Redesigning a minibinder for a HEPN domain-containing protein, one round at a time

The target is a HEPN domain-containing protein, and the chain used here may be only one domain of it. The binder is a 92-residue minibinder, a small helical protein. Nothing here was tested at the bench: the structures, and every judgement about binding, come from computational prediction.

Target sequence: MYIECKKRRNNNVKEIIDFINKGKKFLNTAQHSLEIEDYDTCVSRSYYAMFFLVEAVLLTKRLSASSHKGVISLFGEYFIKPGIFEKDMGKALNYAYDERLVGDYGVGFLISKDEAEDILETARYFVNKLENYLMNWMKENNNF

Starting binder sequence: DEPSLSELLVRMALFYMERFLAFLRALAAQAEGDEELREEYEDAAEVTEEELEEFERAVSEGDTERADRVFDEFMREVAEFRRELRRRRRRQ

The site lies mostly on target helices, with a loop contributing Gly106, Gly108, Phe109, Leu110 and Ile111. Two features stand out. One is a wealth of acidic side chains, among them Asp88, Asp98, Glu99, Asp104, Glu115, Asp118 and Glu121. The other is a set of apolar and aromatic surfaces, including Met89, Ala92, Tyr95, Val102, Tyr105, Phe109 and Tyr125. Lys91 is a rare positive charge among them. The binder meets this surface with its helix 1 and helix 3, plus a few residues just before helix 1. Each mutant below is compared with the running best, which at first is the starting design.

1. The first mutant combined three substitutions: p.Met12Ile and p.Asp68His, on helices 1 and 3, and p.Leu85Arg, also on helix 3. It was predicted to bind far more weakly, so the starting design remained the running best. Before the change, the binder's Met12 touched target Tyr95, Asp118, Ile119 and Thr122, and its backbone hydrogen-bonded to Tyr95. Asp68 formed a salt bridge with Lys91, and Leu85 rested on Tyr105. The mutant had no reliable predicted placement on the target, so its new contacts cannot be read. Losing the negative charge opposite Lys91 may have contributed, but the three effects cannot be separated.

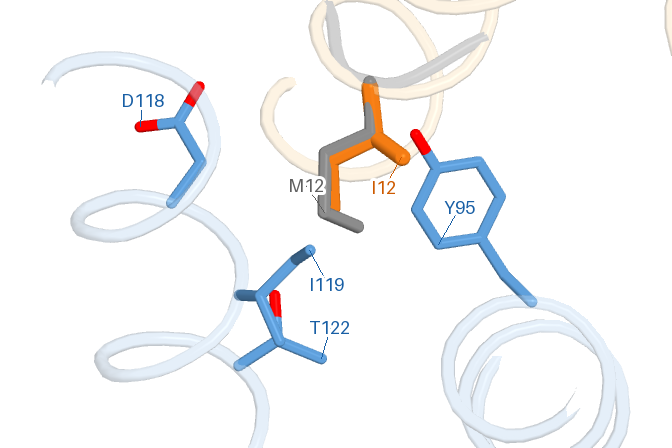
Close-up of p.Met12Ile, laid onto the earlier design's pose, with the old side chain in gray, the new one in orange and target residues Tyr95, Asp118, Ile119 and Thr122 in blue. Each close-up shows one of several predicted models, with close polar atoms joined by dashes; the description keeps to bonds found in a majority of the models.

2. Next came a single substitution in the middle of helix 1, p.Arg11Leu. The predicted effect was strongly negative, and the running best was unchanged. Arg11 had formed a salt bridge with target Asp118. Leucine carries no charge and cannot replace that pairing, which probably explains much of the loss. Again the model could not settle on a trustworthy pose, so the mutant's own contacts remain unknown.

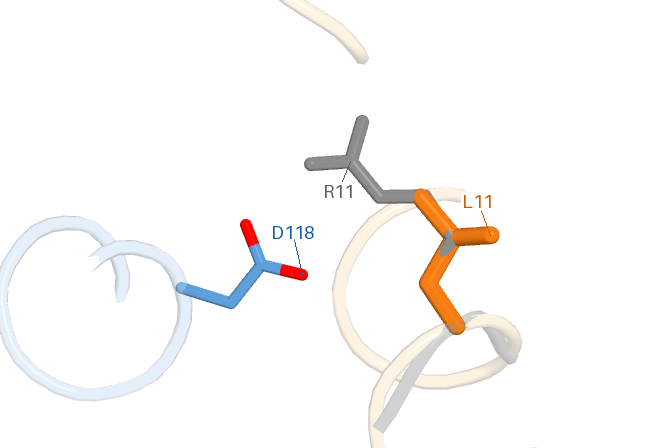
Close-up of p.Arg11Leu, laid onto the earlier design's pose, with target residue Asp118.

3. The third mutant carried p.Phe15Ser, one helical turn further along helix 1. It was predicted to bind more tightly, a plain improvement, and became the running best. Phe15 had sat against two acidic target residues, Asp114 and Glu115. Ser15 kept contact with Glu115 and added a hydrogen bond to it. A likely reason is that a small polar side chain suits an acidic neighborhood better than a large greasy ring does.

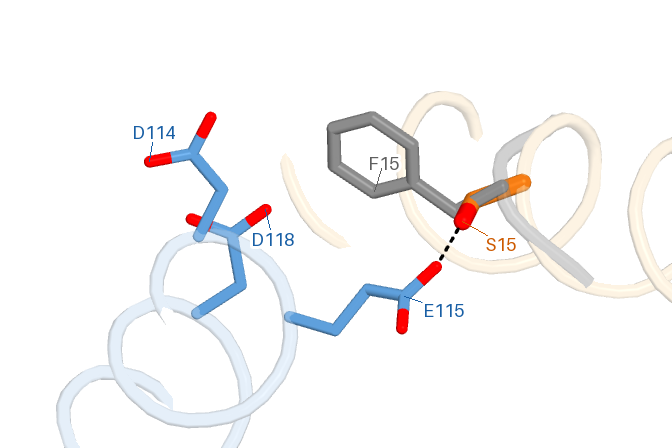
Close-up of p.Phe15Ser, with target residues Asp114, Glu115 and Asp118.

4. On helix 3, p.Leu85Phe was tried alone. The predicted effect was close to neutral, and the substitution was not carried forward. In the running best, Leu85 had no lasting contact with the target, whereas Phe85 lay against Tyr105. Binder residue Phe81 also gained contact with Tyr105, and Tyr16 with Val102. Against this, Tyr16 lost its hydrogen bond to Tyr105, and Arg89 lost one to the Tyr105 backbone. The added aromatic contact may simply have been offset by the lost polar ones.

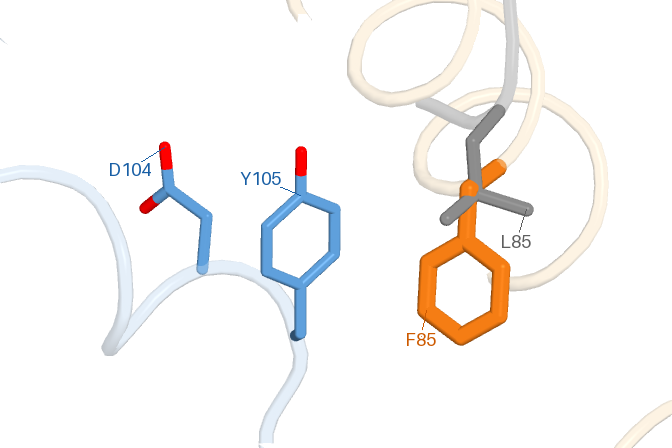
Close-up of p.Leu85Phe, with target residues Asp104 and Tyr105.

5. Near the start of helix 1, p.Leu5Phe gave a mutant expected to be a weaker binder, by a plain margin, so the running best stood. Leu5 had touched Asp88, Met89 and Tyr125. Phe5 kept all three and also reached Ala92 and Thr122, while neighboring Ser6 gained a hydrogen bond to Asp88. Judged by contacts alone, this should have helped; the contacts do not explain the result.

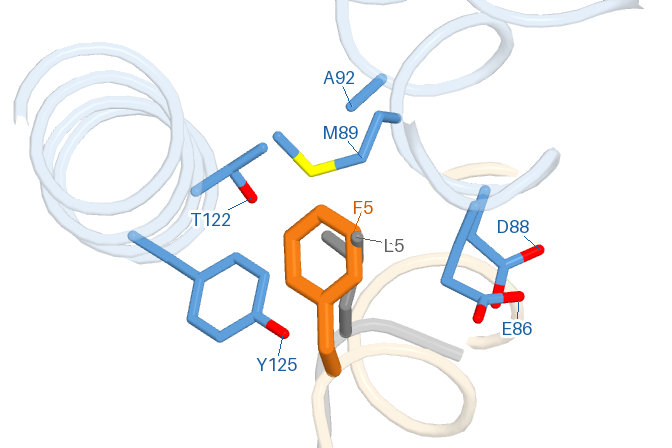
Close-up of p.Leu5Phe, with target residues Glu86, Asp88, Met89, Ala92, Thr122 and Tyr125.

6. Three substitutions arrived together: p.Glu2Lys in the loop before helix 1, p.Phe20Met on helix 1 and p.Met75Arg on helix 3. The mutant was predicted to bind much more tightly and became the running best. Glu2 had placed a negative charge near target Glu121; Lys2 formed a salt bridge with that residue instead. Met75 had rested on Asp98, while Arg75 paired with it by charge and also touched Asn94. Met20 kept the contact with Phe109 and added Tyr105. The two new positive charges plausibly helped on so acidic a surface, but no share of the gain can be assigned to any one substitution. Some contacts were also lost, including the Met12 backbone hydrogen bond to Tyr95.

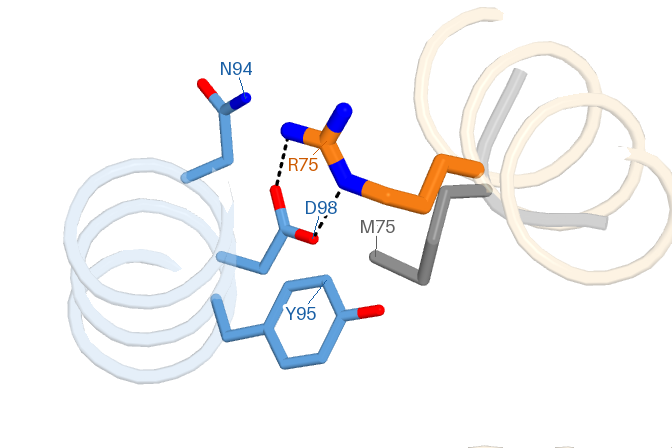
Close-up of p.Met75Arg, with target residues Asn94, Tyr95 and Asp98.

7. The next mutant joined p.Leu5Phe and p.Tyr16Arg on helix 1 with p.Arg86Lys on helix 3. It was expected to be a plainly weaker binder, and the running best was kept. Phe5 again made more contacts than Leu5. Tyr16 had touched Asp98, Val102 and Phe109 and hydrogen-bonded to Tyr105; Arg16 turned instead to Tyr95 and Glu99, forming a salt bridge with the latter. Lys86 lay more firmly against Asp104 than Arg86 had. Losing the aromatic ring at position 16 is one possible cause, though this mutant alone cannot show it.

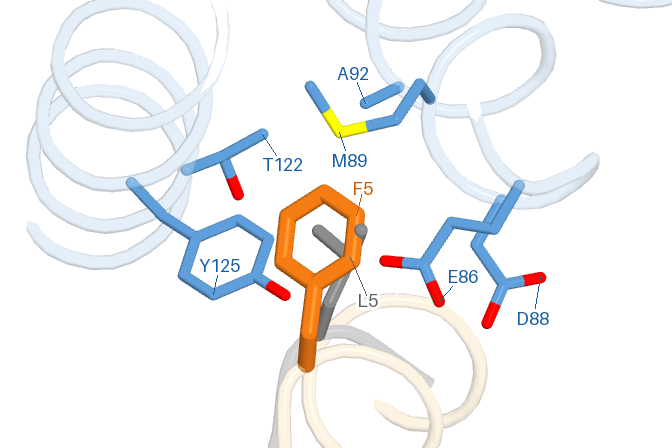
Close-up of p.Leu5Phe from this triple mutant, with target residues Glu86, Asp88, Met89, Ala92, Thr122 and Tyr125.

8. Here p.Tyr16Arg was made by itself. The predicted effect was negative, again by a plain margin, and the substitution was dropped. Arg16 formed a salt bridge with Asp98 and touched Tyr95 and Glu99, but the contacts with Val102 and Phe109 and the hydrogen bond to Tyr105 were gone. Arg19 also lost its hydrogen bond to the Leu110 backbone. This suggests that tyrosine, both aromatic and polar, suits this mixed pocket better than a positive charge does, even with acids nearby.

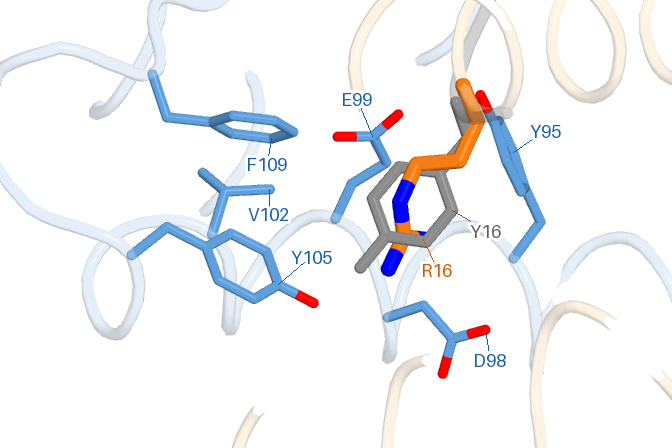
Close-up of p.Tyr16Arg, with target residues Tyr95, Asp98, Glu99, Val102, Tyr105 and Phe109.

9. This mutant combined p.Leu5Phe, p.Glu54Gln on helix 2 and p.Phe71Ala on helix 3. It was predicted to bind about as well as the running best, which therefore stayed in place. Phe5 showed its usual wider contacts. Position 54 had no lasting contact with the target before or after. Ala71 kept only a trace of the contact Phe71 had made with Tyr95, as expected from its small size. The near-neutral total could hide effects that cancel.

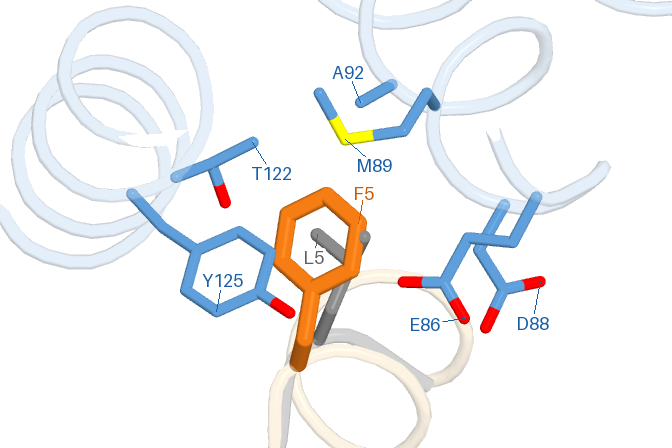
Close-up of p.Leu5Phe from this triple mutant, with target residues Glu86, Asp88, Met89, Ala92, Thr122 and Tyr125.

10. Three helix 1 substitutions followed: p.Leu5Phe, p.Ser6Pro and p.Tyr16Arg. The mutant was predicted to bind more weakly, a plain loss, and was not adopted. Position 6 only grazed Asp88 in either form. Arg16 was left with slight contacts to Asp98, Glu99, Val102 and Tyr105, and no salt bridge. The result is consistent with a need for tyrosine at position 16, although proline, which often disturbs helices, may have added to the damage.

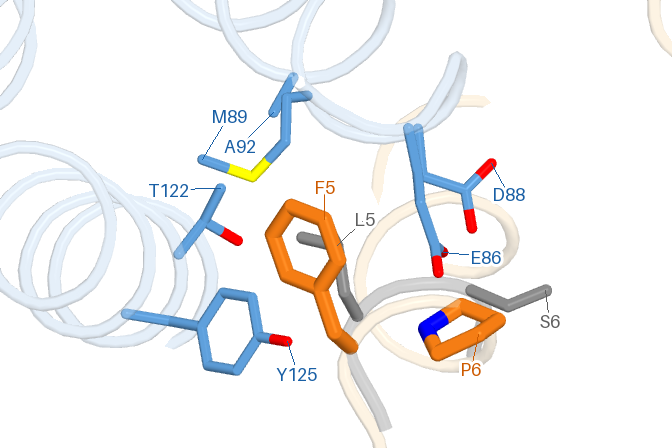
Close-up of p.Leu5Phe and p.Ser6Pro, with target residues Glu86, Asp88, Met89, Ala92, Thr122 and Tyr125.

11. Next were p.Met12Ile and p.Leu24Arg on helix 1, with p.Arg86Lys on helix 3. No real change in binding was predicted, and the running best held. Ile12 kept the contacts with Tyr95 and Ile119 and added Asp118. Position 24 had no steady contact in either form. Lys86 formed a salt bridge with Asp104, while Tyr16 lost contact with Asp98 and Leu85 with Tyr105. Isoleucine and methionine are both apolar, which may be why the exchange at position 12 appeared tolerable here.

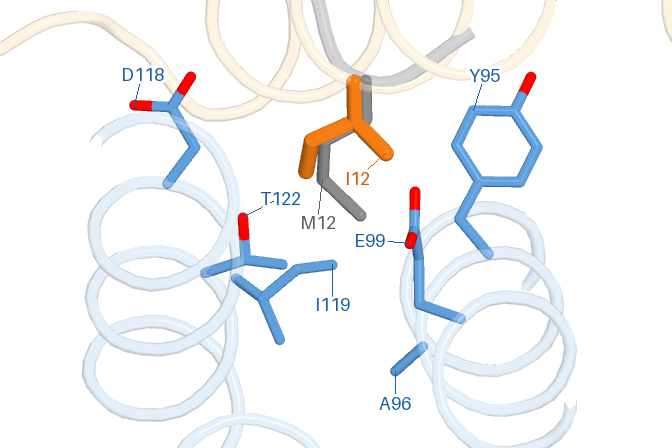
Close-up of p.Met12Ile, with target residues Tyr95, Ala96, Glu99, Asp118, Ile119 and Thr122.

12. Another triple mutant held p.Leu9Asn and p.Arg11Glu on helix 1 and p.Arg89Glu on helix 3. It was predicted to bind far more weakly, leaving the running best as it was. Leu9 had nestled among Asp88, Lys91, Ala92 and Tyr95; Asn9 gained hydrogen bonds to Asp88 but kept only Ala92 as a packing partner. Glu11 replaced a salt bridge with a negative charge facing Asp118, and Glu89 lost the hydrogen bond to the Asp104 backbone. Charge repulsion at position 11 is a likely contributor, but the three effects remain entangled.

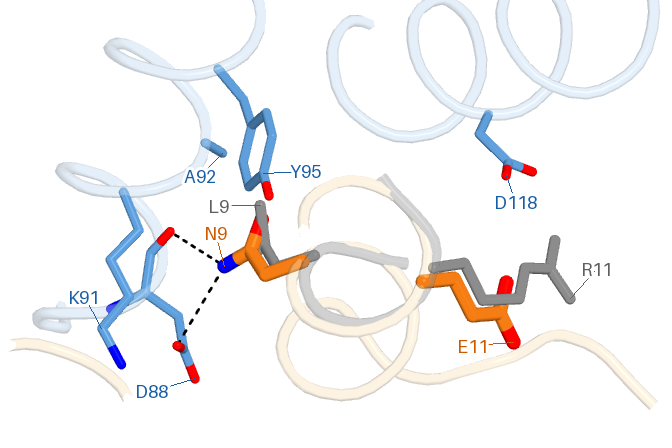
Close-up of p.Leu9Asn and p.Arg11Glu, with target residues Asp88, Lys91, Ala92, Tyr95 and Asp118.

13. Now p.Leu5Phe was tried alone on the current running best. The predicted effect was roughly nil, and leucine was retained. Phe5 once more added Ala92 and Thr122 to the contacts with Asp88, Met89 and Tyr125, and Met12 and Ala13 each gained a contact. Both side chains are apolar, so the site may accept either; the extra contacts earned no predicted advantage.

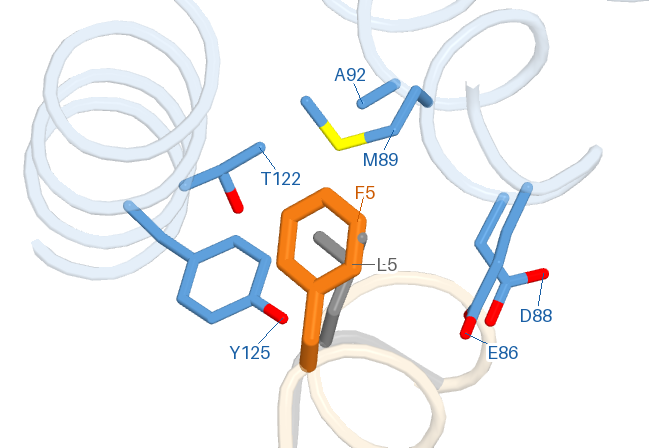
Close-up of p.Leu5Phe as a single substitution, with target residues Glu86, Asp88, Met89, Ala92, Thr122 and Tyr125.

14. On helix 1, p.Met20Leu was expected to make neither a stronger nor a weaker binder to any real degree, and methionine stayed. Both side chains rested on Tyr105 and Phe109. Their similar size and apolar character probably account for the match.

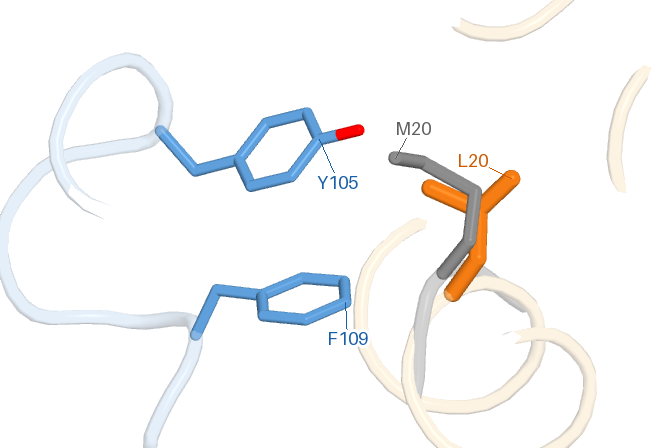
Close-up of p.Met20Leu, with target residues Tyr105 and Phe109.

15. This mutant paired p.Leu9Tyr on helix 1 with p.Arg86Leu and p.Arg89Lys on helix 3. The predicted effect was strongly negative, and the running best survived. Tyr9 kept Lys91 but lost Asp88, Ala92 and Tyr95. Leu86 touched Asp104 only lightly, as Arg86 had, and Lys89 no longer hydrogen-bonded to the Asp104 backbone. Tyrosine may be too bulky for the place leucine filled, though the helix 3 changes could share the blame.

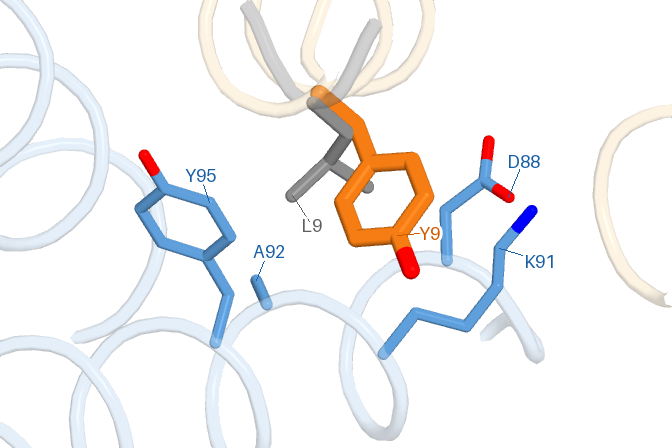
Close-up of p.Leu9Tyr, with target residues Asp88, Lys91, Ala92 and Tyr95.

16. Last came p.Lys2Arg, in the loop before helix 1. The mutant was predicted to bind about equally well, and lysine was kept. Lys2 had formed a salt bridge with Glu121, while Arg2 made only glancing contact with it. The positive charge was preserved, which may be why so little changed.

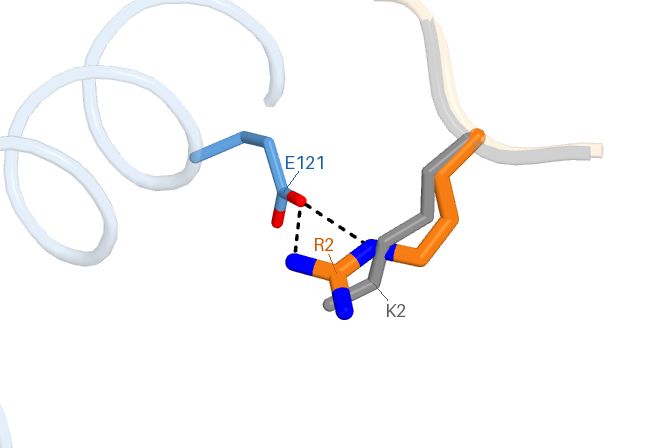
Close-up of p.Lys2Arg, with target residue Glu121.

The overall best was therefore the mutant from the sixth trial, which differs from the starting design by p.Glu2Lys, p.Phe15Ser, p.Phe20Met and p.Met75Arg. It was predicted to bind much more tightly than the start.

Final binder sequence: DKPSLSELLVRMALSYMERMLAFLRALAAQAEGDEELREEYEDAAEVTEEELEEFERAVSEGDTERADRVFDEFRREVAEFRRELRRRRRRQ

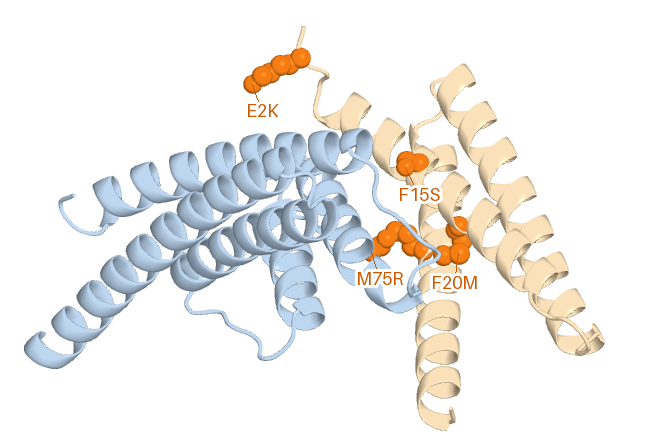
The whole final complex, with the target in pale blue, the binder in pale orange and the side chains that differ from the start shown as orange spheres.

What the predictions favor is a binder that answers the target's acids with positive or polar side chains while keeping apolar and aromatic contacts between them. The clearest case is position 11: arginine pairs with Asp118, and losing it alone was predicted to be very costly. Position 15 favored small, polar serine over phenylalanine beside Glu115. Position 16 favored tyrosine, since arginine there was predicted to weaken binding even as a lone substitution.

Other lessons are less certain. Lysine at position 2 and arginine at position 75 suit Glu121 and Asp98, but they arrived together with methionine at 20; arginine at 2 and leucine at 20 later looked equivalent. Leucine at position 9 seems well matched to its apolar niche, although both replacements were tested alongside other changes. Position 5 accepts leucine, while phenylalanine ranged from neutral to worse. Position 12 appears to need an apolar side chain, and position 85 gained nothing from a larger ring. Asp68 opposite Lys91, and Arg89 near Asp104, look worth keeping, but neither was tested alone.

The main things to avoid are negative charge facing the target's acids, loss of the Arg11 pairing, and the assumption that more contacts must mean tighter binding. Phenylalanine at position 5 repeatedly added contacts without any predicted gain.